Reading a Helical Minibinder on a HEPN Domain, One Swap at a Time

The target is an Apea-like HEPN domain-containing protein from bacteria, and the sequence shown may be just one domain of it. Many HEPN domains belong to RNA-cutting proteins.

Target sequence: MEERLNNLASEVFRIFARFEYALKAAGFHTGNGDAKPDWQKFAQSLSQTFENPSDAEFRTAVKYILEHPPKKQVIDGGNLSWSDAPPATNLQSDRVLTYVRRVRNNLFHGGKFNGRWFEPERSELLLKHSLTILIVCLQNSDEVRMAFDSE

The site combines helices, a strand and loops. Its greasy part includes the target's Phe13, Phe108, Phe113 and Ile75. Around these sit positive charges, among them the target's Arg14, Arg101, Arg102, Arg104, Lys36 and Lys72.

The binder is a 66-residue minibinder with three helices.

Starting design: MELTLAEGWAKDNGMSLEEALKYFEELREIAKKQIANGDNDEDVIFQLDQANFMIYQIKQLLKKQQ

Predicted structure:
Amino acid sequence: MEERLNNLASEVFRIFARFEYALKAAGFHTGNGDAKPDWQKFAQSLSQTFENPSDAEFRTAVKYILEHPPKKQVIDGGNLSWSDAPPATNLQSDRVLTYVRRVRNNLFHGGKFNGRWFEPERSELLLKHSLTILIVCLQNSDEVRMAFDSE
Amino acid sequence: MELTLAEGWAKDNGMSLEEALKYFEELREIAKKQIANGDNDEDVIFQLDQANFMIYQIKQLLKKQQ
């Protein structure tokens, strides 16, 4: 049972790491020396994809993420804590992709890689829908997909 | 058989485990400085959490190699 969740979480983590490399390689980055992936710029490039989702599976994934938003990790008094604060954006693609990043971020806390799953059924759906969203993003960005595939 | 997260990451990036360890140790220090300067962005918090996990896993793997 938990083995399936652990395998799914590992897949999401590795896909995210490869995705973030691909973002920077395709020009979606900020700064110079310690360049960070620019998820906001990437989200802007996909605004039409998220405004007019053509695939039922993609629409279902977006709806689920928006209706079951993952919590935000924050530092409160020097300690890790959780917040329900929504993303500060008016763009649907940026909102959804921020939530998808929160799914990834929460894997390192909340017990996933520590061997404990909080709400395993919800966690599985969050992970599966995040993968669906990321795959559609690759399908709709030739530059990122080419960098993602070039390993 | 199945690669650990750290082994898979290092392979995907063309790094040895030692090179990956150095990479994540530098990433940890960058994230620590950002947080100490009041940058509590959720992606910076993640960067620190990822680095701590990867450093731990890589060190365990390197101990096994002796």

All structures and outcomes here are computed rather than measured, so experiments could tell a different story. The starting design is the first current lead, though the model cannot place it on the target with confidence. Each mutant carries one new swap on the current lead and replaces that lead only if it is predicted to be better.

1. Glutamate 42 to tyrosine, in helix 3 of the binder, trades a negative charge for a large aromatic ring. With no reliable pose for the lead, the old residue's contacts are unknown. Does the swap help?

Prediction: the mutant is a poorer predicted binder, and the lead stays. It has no reliable pose either, so contacts cannot explain the result.

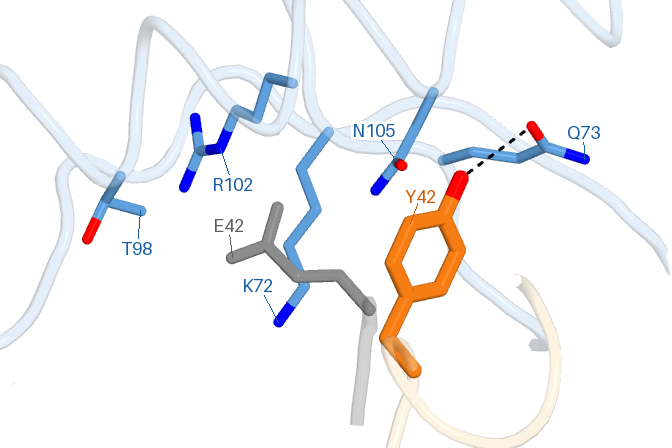
Close-up of glutamate 42 to tyrosine, with the old side chain gray, the new one orange and the target's Lys72, Gln73, Thr98, Arg102 and Asn105 blue. Here and below, any dashes link polar atoms that lie close in one sampled model; the discussion ignores those that don't recur across predictions.

2. Isoleucine 45 to valine, also in helix 3, removes one carbon from a greasy side chain. The old residue's contacts are again unknown. How much does so small a trim matter?

Prediction: the swap is predicted to be harmless, leaving binding about the same, and the lead is kept. No confident pose emerges, but the two side chains are close in size and equally nonpolar, which may be why little changes.

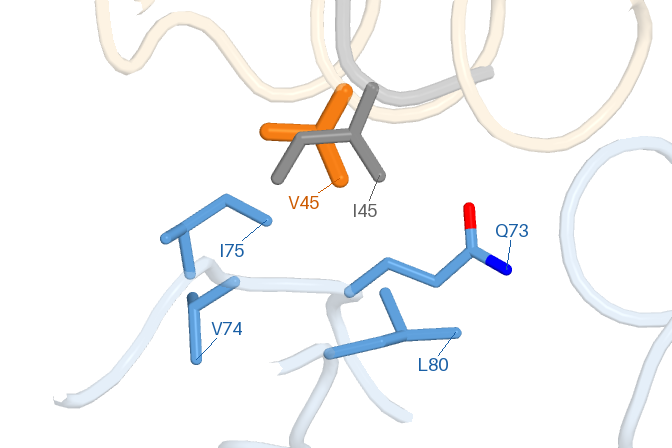
Close-up of isoleucine 45 to valine, with the target's Gln73, Val74, Ile75 and Leu80.

3. Aspartate 49 to asparagine keeps the size of this helix 3 side chain but removes its negative charge. What aspartate touches cannot be read from the lead. Is the charge worth keeping?

Prediction: losing it is predicted to be advantageous, and the mutant becomes the current lead. The model now offers a usable pose, in which the binder's Asn49 lightly touches the target's Gln73, Leu80 and Phe108. None of these is charged, so a neutral side chain may suit the spot better.

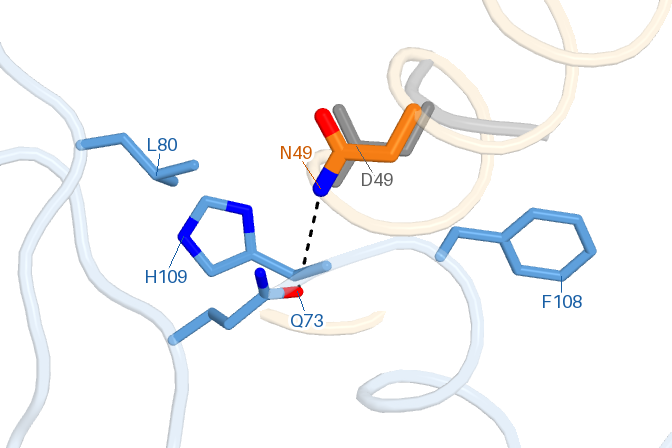
Close-up of aspartate 49 to asparagine, with the target's Gln73, Leu80, Phe108 and His109.

4. Phenylalanine 53 to isoleucine, further along helix 3, replaces an aromatic ring with a smaller branched chain. In the lead, the binder's Phe53 rests against the target's Phe108 and Phe113. Will isoleucine do the same job?

Prediction: the swap is predicted to be severely damaging, so the lead is unchanged. The confident pose is gone, and no new contacts can be read. A likely reason is that isoleucine lacks the ring that phenylalanine sets against two aromatic neighbors.

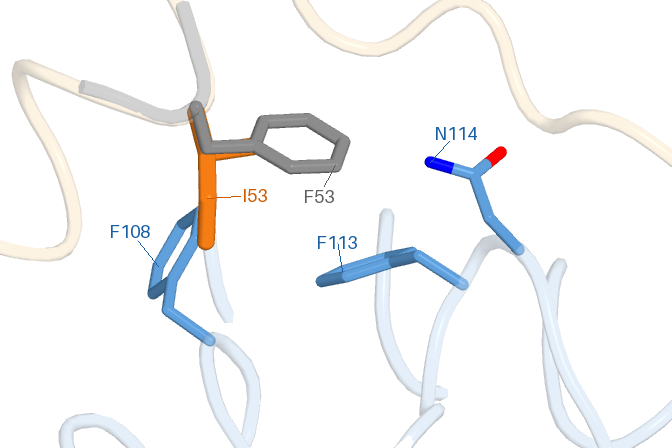
Close-up of phenylalanine 53 to isoleucine, the variant laid onto the earlier design's pose, with the target's Phe108, Phe113 and Asn114.

5. Glutamate 42 to tyrosine returns, now on the lead that carries Asn49. This time the old contacts are visible: the binder's Glu42 lies against the target's Lys72 and Arg102 and forms a salt bridge with Arg102. What does tyrosine do here?

Prediction: it makes a far poorer predicted binder, and the lead holds. The model finds no trustworthy pose for it. Tyrosine has no negative charge to pair with the arginine, which probably accounts for at least part of the loss.

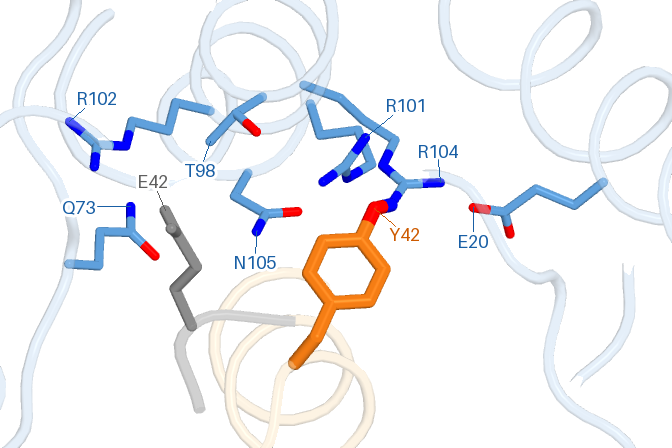
Close-up of glutamate 42 to tyrosine on the Asn49 lead, with the target's Glu20, Gln73, Thr98, Arg101, Arg102, Arg104 and Asn105.

6. Tryptophan 9 to leucine moves to helix 1, where the binder's Trp9 packs against the target's Phe13. Leucine is still greasy, but smaller and without a ring. Is greasiness enough?

Prediction: apparently not, since the swap is predicted to be harmful and is not carried forward. The pose is no longer confident, so no replacement contact is seen. The loss of a broad aromatic surface beside Phe13 is a reasonable suspect.

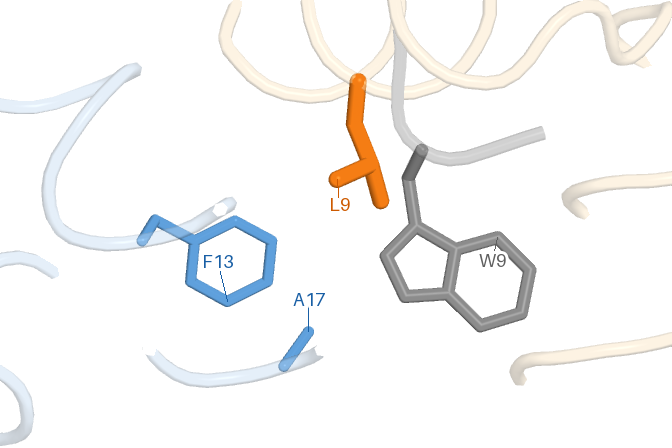
Close-up of tryptophan 9 to leucine, with the target's Phe13 and Ala17.

7. Glutamine 50 to alanine cuts a polar side chain in helix 3 down to a single methyl group. The binder's Gln50 lies against the target's Phe13 and Phe108. Does shrinking it cost the interface?

Prediction: the mutant is a better predicted binder and becomes the current lead. Ala50 still meets the target's Phe108 but no longer Phe13. Elsewhere, the binder's Phe46 gains packing on Phe13 while its Met54 loses most of its own. A small nonpolar group may simply sit more comfortably beside these rings than a polar amide.

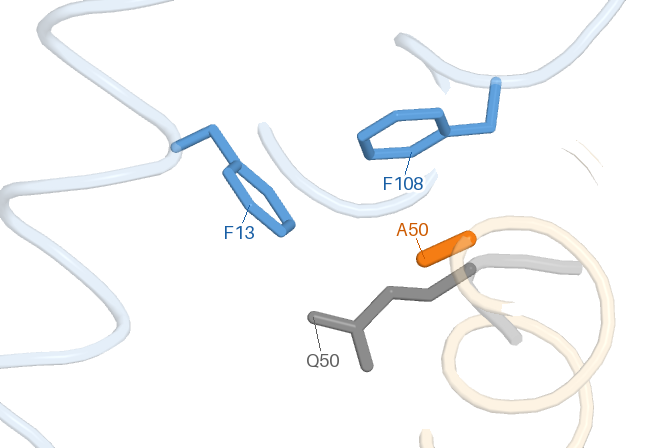
Close-up of glutamine 50 to alanine, with the target's Phe13 and Phe108.

8. Methionine 54 to tryptophan puts a much bulkier side chain in helix 3. The binder's Met54 makes only slight contact with the target's Phe13. Could a large ring make more of that neighbor?

Prediction: the swap is predicted to be highly damaging, and the lead remains. No confident pose is left to show where tryptophan would go. Its bulk may be hard to accommodate, though no contact confirms this.

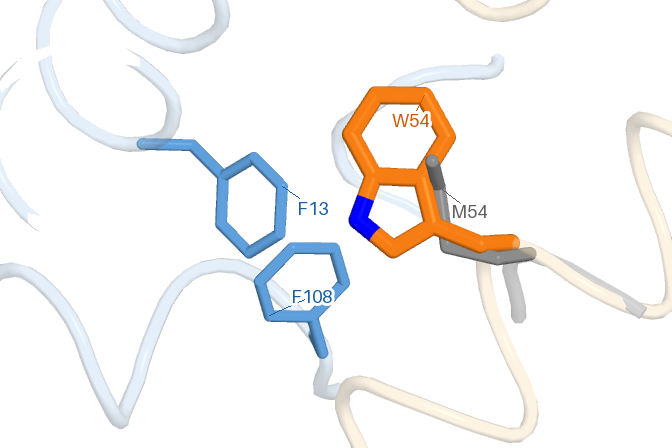
Close-up of methionine 54 to tryptophan, the variant laid onto the earlier design's pose, with the target's Phe13 and Phe108.

9. Leucine 5 to phenylalanine, in helix 1, exchanges one greasy side chain for a larger aromatic one. The binder's Leu5 packs among the target's Ser10, Phe13, Arg14, Phe108 and Phe113. Is there any gain from a ring?

Prediction: the swap is predicted to be tolerated, with binding about level, so the lead is not replaced. Phe5 keeps all of those neighbors except Arg14. Elsewhere the binder gains packing from Asp12 on Arg14, Ile30 on Asp34 and Asp43 on Arg101. Both side chains are nonpolar, which probably explains why either is accepted.

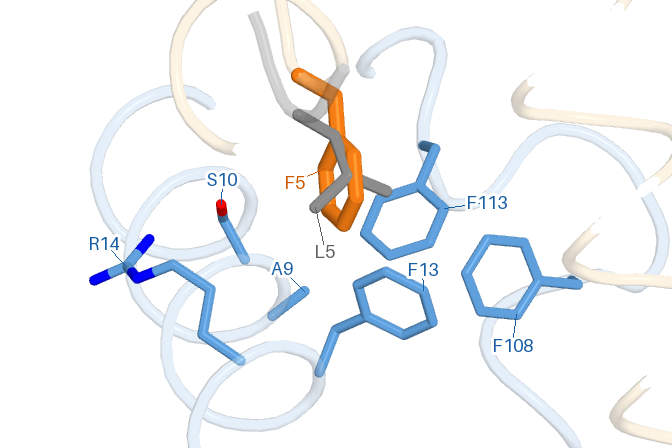
Close-up of leucine 5 to phenylalanine, with the target's Ala9, Ser10, Phe13, Arg14, Phe108 and Phe113.

10. Glycine 8 to leucine adds a greasy side chain in helix 1 where there was none. The binder's Gly8 only brushes the target's Arg14. What does the extra bulk bring?

Prediction: it is predicted to be strongly advantageous, and the mutant becomes the current lead. Leu8 now packs against the target's Arg14, and the binder's Phe53 gains contact with Lys112. Leucine probably helps by covering surface that glycine, with no side chain, leaves open.

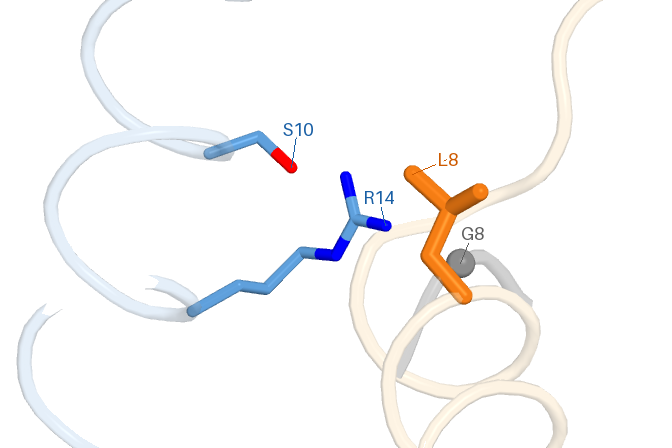
Close-up of glycine 8 to leucine, with the target's Ser10 and Arg14.

11. Asparagine 13 to methionine offers a longer, greasier side chain in helix 1. The binder's Asn13 has no lasting contact with the target. Can methionine find one?

Prediction: it finds a little, yet the mutant is a poorer predicted binder and the lead stands. Met13 faintly touches the target's Arg14, Ala17 and Arg18, and the binder's Met54 gains Phe13. Against that, Leu5 loses Arg14, Asn49 loses its hydrogen bond to Gln73, and Phe53 loses Lys112. These losses may outweigh the weak gains.

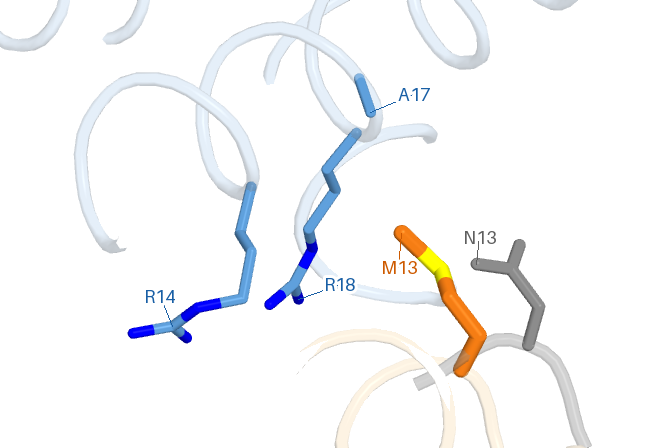
Close-up of asparagine 13 to methionine, with the target's Arg14, Ala17 and Arg18.

12. Leucine 5 to glutamine tests a polar side chain in the helix 1 pocket. The binder's Leu5 still packs on the target's Ser10, Phe13, Arg14, Phe108 and Phe113. Can hydrogen bonding make up for lost greasiness?

Prediction: the swap is predicted to be harmful and is dropped. Gln5 hydrogen-bonds to the target's Ser10 and packs on Ser10 and Phe113, but loses Phe13, Arg14 and Phe108. Trp9 gains Ala17, Asp12 packs on Arg14 and Gln34 reaches Lys36, while Leu8 loses Arg14 and Ile35 loses Ile75. A polar side chain is likely a poor match for so many rings.

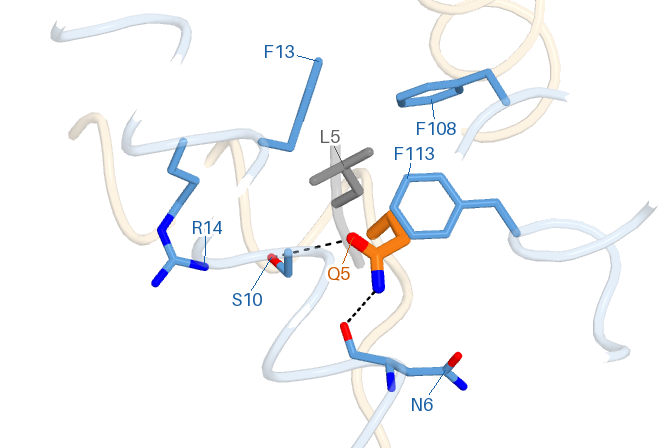
Close-up of leucine 5 to glutamine, with the target's Asn6, Ser10, Phe13, Arg14, Phe108 and Phe113.

13. Lysine 11 to glutamine removes a positive charge from helix 1. The binder's Lys11 has no steady contact with the target. Is the position free to change?

Prediction: the mutant is a far poorer predicted binder, leaving the lead in place. Gln11 touches nothing steadily either. Elsewhere Met54 gains the target's Phe13, while Leu5 loses Arg14 and Ile35 loses Ile75. These contacts do not explain so large a drop.

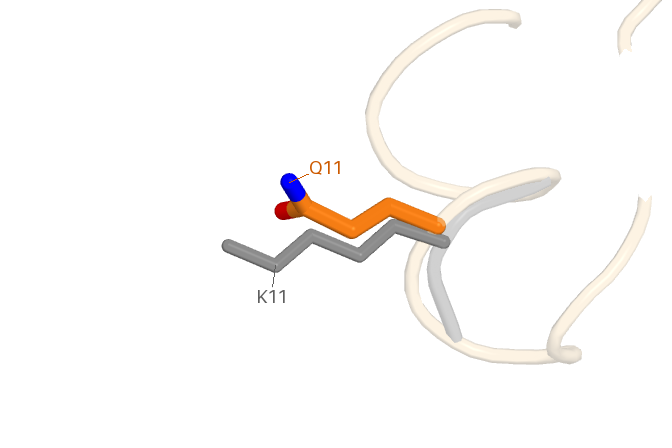
Close-up of lysine 11 to glutamine, the old binder laid onto the new pose, with no target residue close enough to be drawn.

14. Aspartate 12 to asparagine makes a near-equal-sized exchange in helix 1, minus the charge. The binder's Asp12 forms a salt bridge with the target's Arg14. How much rests on that charge?

Prediction: a great deal, it seems, as the swap is predicted to be severely harmful and the lead is retained. Asn12 still packs on Arg14, but neutral asparagine cannot form the salt bridge, a likely cause of the loss. Phe24 gains the target's Phe13 and Gln34 gains Lys36, whereas Leu5 and Leu8 both lose Arg14 and Ile35 loses Ile75.

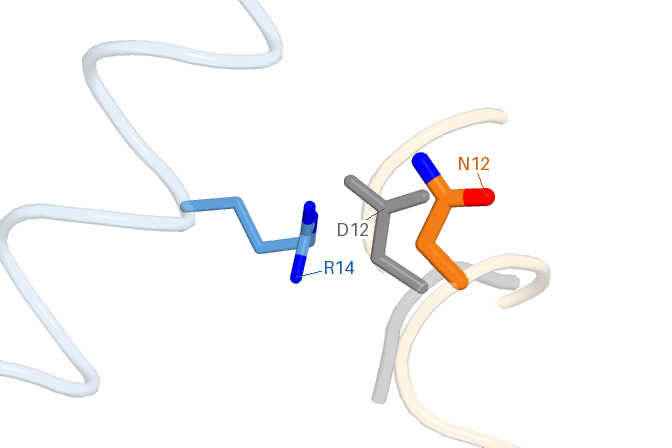
Close-up of aspartate 12 to asparagine, the old binder laid onto the new pose, with the target's Arg14.

15. Leucine 5 to tyrosine places a ring with a polar hydroxyl in the helix 1 pocket, where Leu5 meets the target's Ser10, Phe13, Arg14, Phe108 and Phe113. Does tyrosine behave like phenylalanine?

Prediction: no, it is predicted to be greatly damaging, and the lead survives. Tyr5 hydrogen-bonds to the backbone of the target's Asn6 and keeps Ser10 and Phe113, but loses Phe13, Arg14 and Phe108. Trp9 gains Ala17, and Ala50 and Met54 gain Phe13; Ile35 loses Ile75, Asn49 its hydrogen bond to Gln73, and Phe53 Lys112. The added hydroxyl is the probable culprit, since phenylalanine was accepted on an earlier lead.

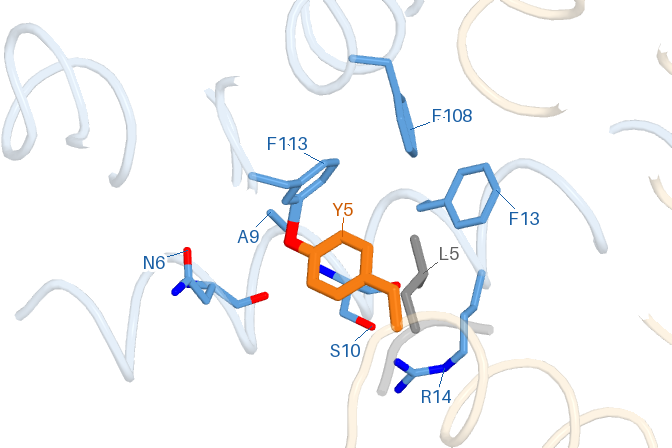
Close-up of leucine 5 to tyrosine, with the target's Asn6, Ala9, Ser10, Phe13, Arg14, Phe108 and Phe113.

16. Glutamine 34 to tyrosine enlarges a side chain in helix 2. The binder's Gln34 has only a glancing contact with the target's Lys36. Is there room to improve it?

Prediction: the mutant is a much poorer predicted binder, and the lead does not change. Its pose is not confident, so tyrosine's surroundings are unknown. The faint contact lost is too little to explain the size of the effect.

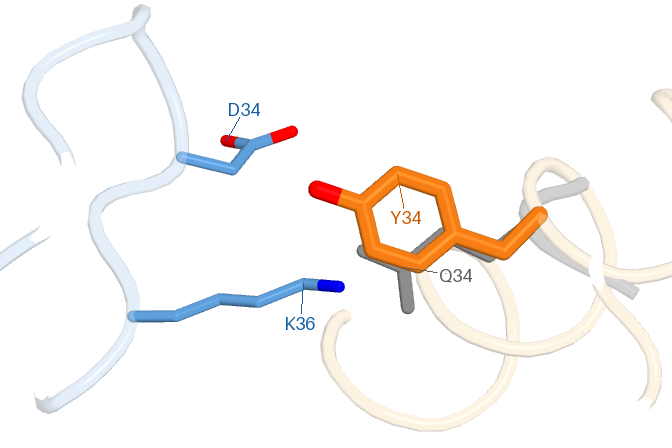
Close-up of glutamine 34 to tyrosine, the variant laid onto the earlier design's pose, with the target's Asp34 and Lys36.

17. Phenylalanine 46 to isoleucine removes a ring from the middle of helix 3. The binder's Phe46 packs on the target's Phe13, Arg104, Asn105 and Phe108. Can a smaller greasy side chain hold this ground?

Prediction: the swap is predicted to be profoundly damaging and goes no further. The model loses its confident pose, so no new contacts can be listed. Isoleucine, smaller and not aromatic, probably cannot cover the same four neighbors.

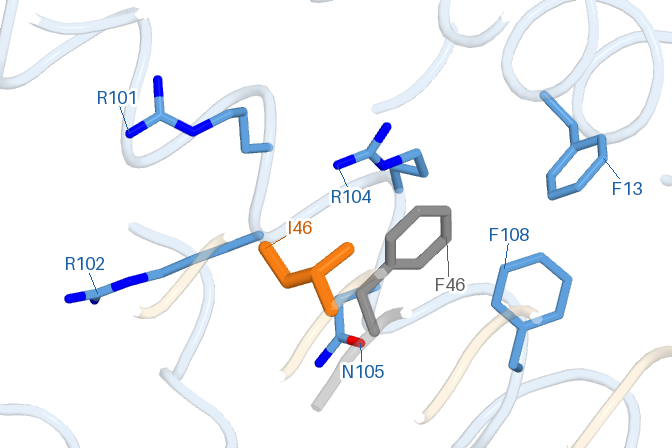
Close-up of phenylalanine 46 to isoleucine, with the target's Phe13, Arg101, Arg102, Arg104, Asn105 and Phe108.

18. Glutamate 42 to histidine tries a smaller, ring-bearing polar side chain in helix 3. The binder's Glu42 packs on the target's Lys72 and Arg102 and has a salt bridge with Arg102. Can histidine stand in?

Prediction: it is a far poorer predicted binder, and the lead stays. His42 packs on the target's Lys72 and Asn105 and hydrogen-bonds to Asn105, but Arg102 is lost. Met54 gains Phe13, while Leu5 loses Arg14 and Ile35 loses Ile75. As with tyrosine, the missing negative charge is the likeliest problem.

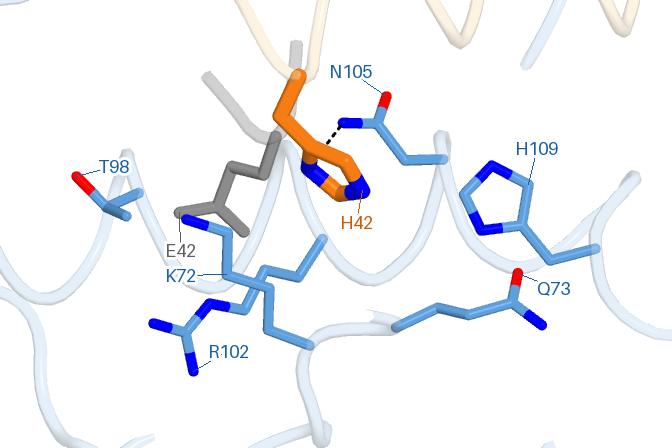
Close-up of glutamate 42 to histidine, with the target's Lys72, Gln73, Thr98, Arg102, Asn105 and His109.

The best design overall is therefore mutant 10, which combines aspartate 49 to asparagine, glutamine 50 to alanine and glycine 8 to leucine. It is a far better predicted binder than the starting design, and its modelled pose is confident.

Best design: MELTLAELWAKDNGMSLEEALKYFEELREIAKKQIANGDNDEDVIFQLNAANFMIYQIKQLLKKQQ

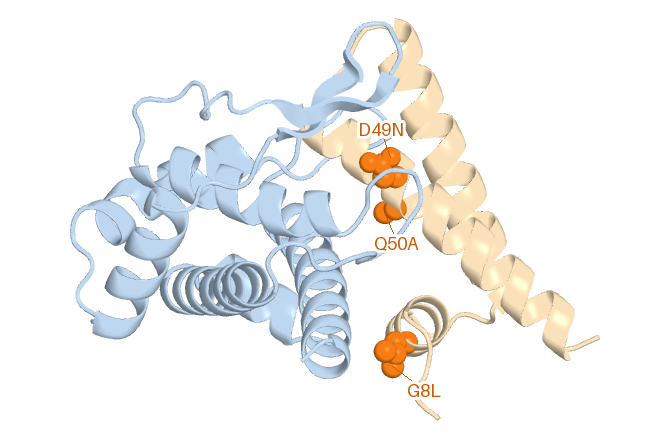
The whole final complex, with the target pale blue, the binder pale orange, and the side chains that differ from the start as orange spheres.

What does this target want from a binder? Around the target's Phe13, Phe108 and Phe113, the predictions favor greasy side chains. Position 5 accepts leucine or phenylalanine, but not glutamine or tyrosine. Positions 46 and 53 favor phenylalanine over isoleucine, and position 9 favors tryptophan over leucine, the only alternative tried at each. Alanine is preferred to glutamine at position 50, and leucine to glycine at position 8, beside the target's Arg14.

Near the target's arginines, the predictions favor negative charge: aspartate at 12 and glutamate at 42. The binder's Asp39 and Asp43 also form modelled salt bridges, with Lys36 and with Arg101 and Arg104, but neither was tested. More negative charge is not always better, because position 49 favors neutral asparagine, which hydrogen-bonds to the target's Gln73 in the best design.

The predictions advise against neutral replacements at 12 and 42, polar ones at 5, and the bulky rings tried at 34 and 54. Positions 11 and 13 are best left alone too, even though neither old residue steadily touches the target and the reason at 11 is unclear. Valine matches isoleucine at 45, but that was seen only on the starting design, without a reliable pose.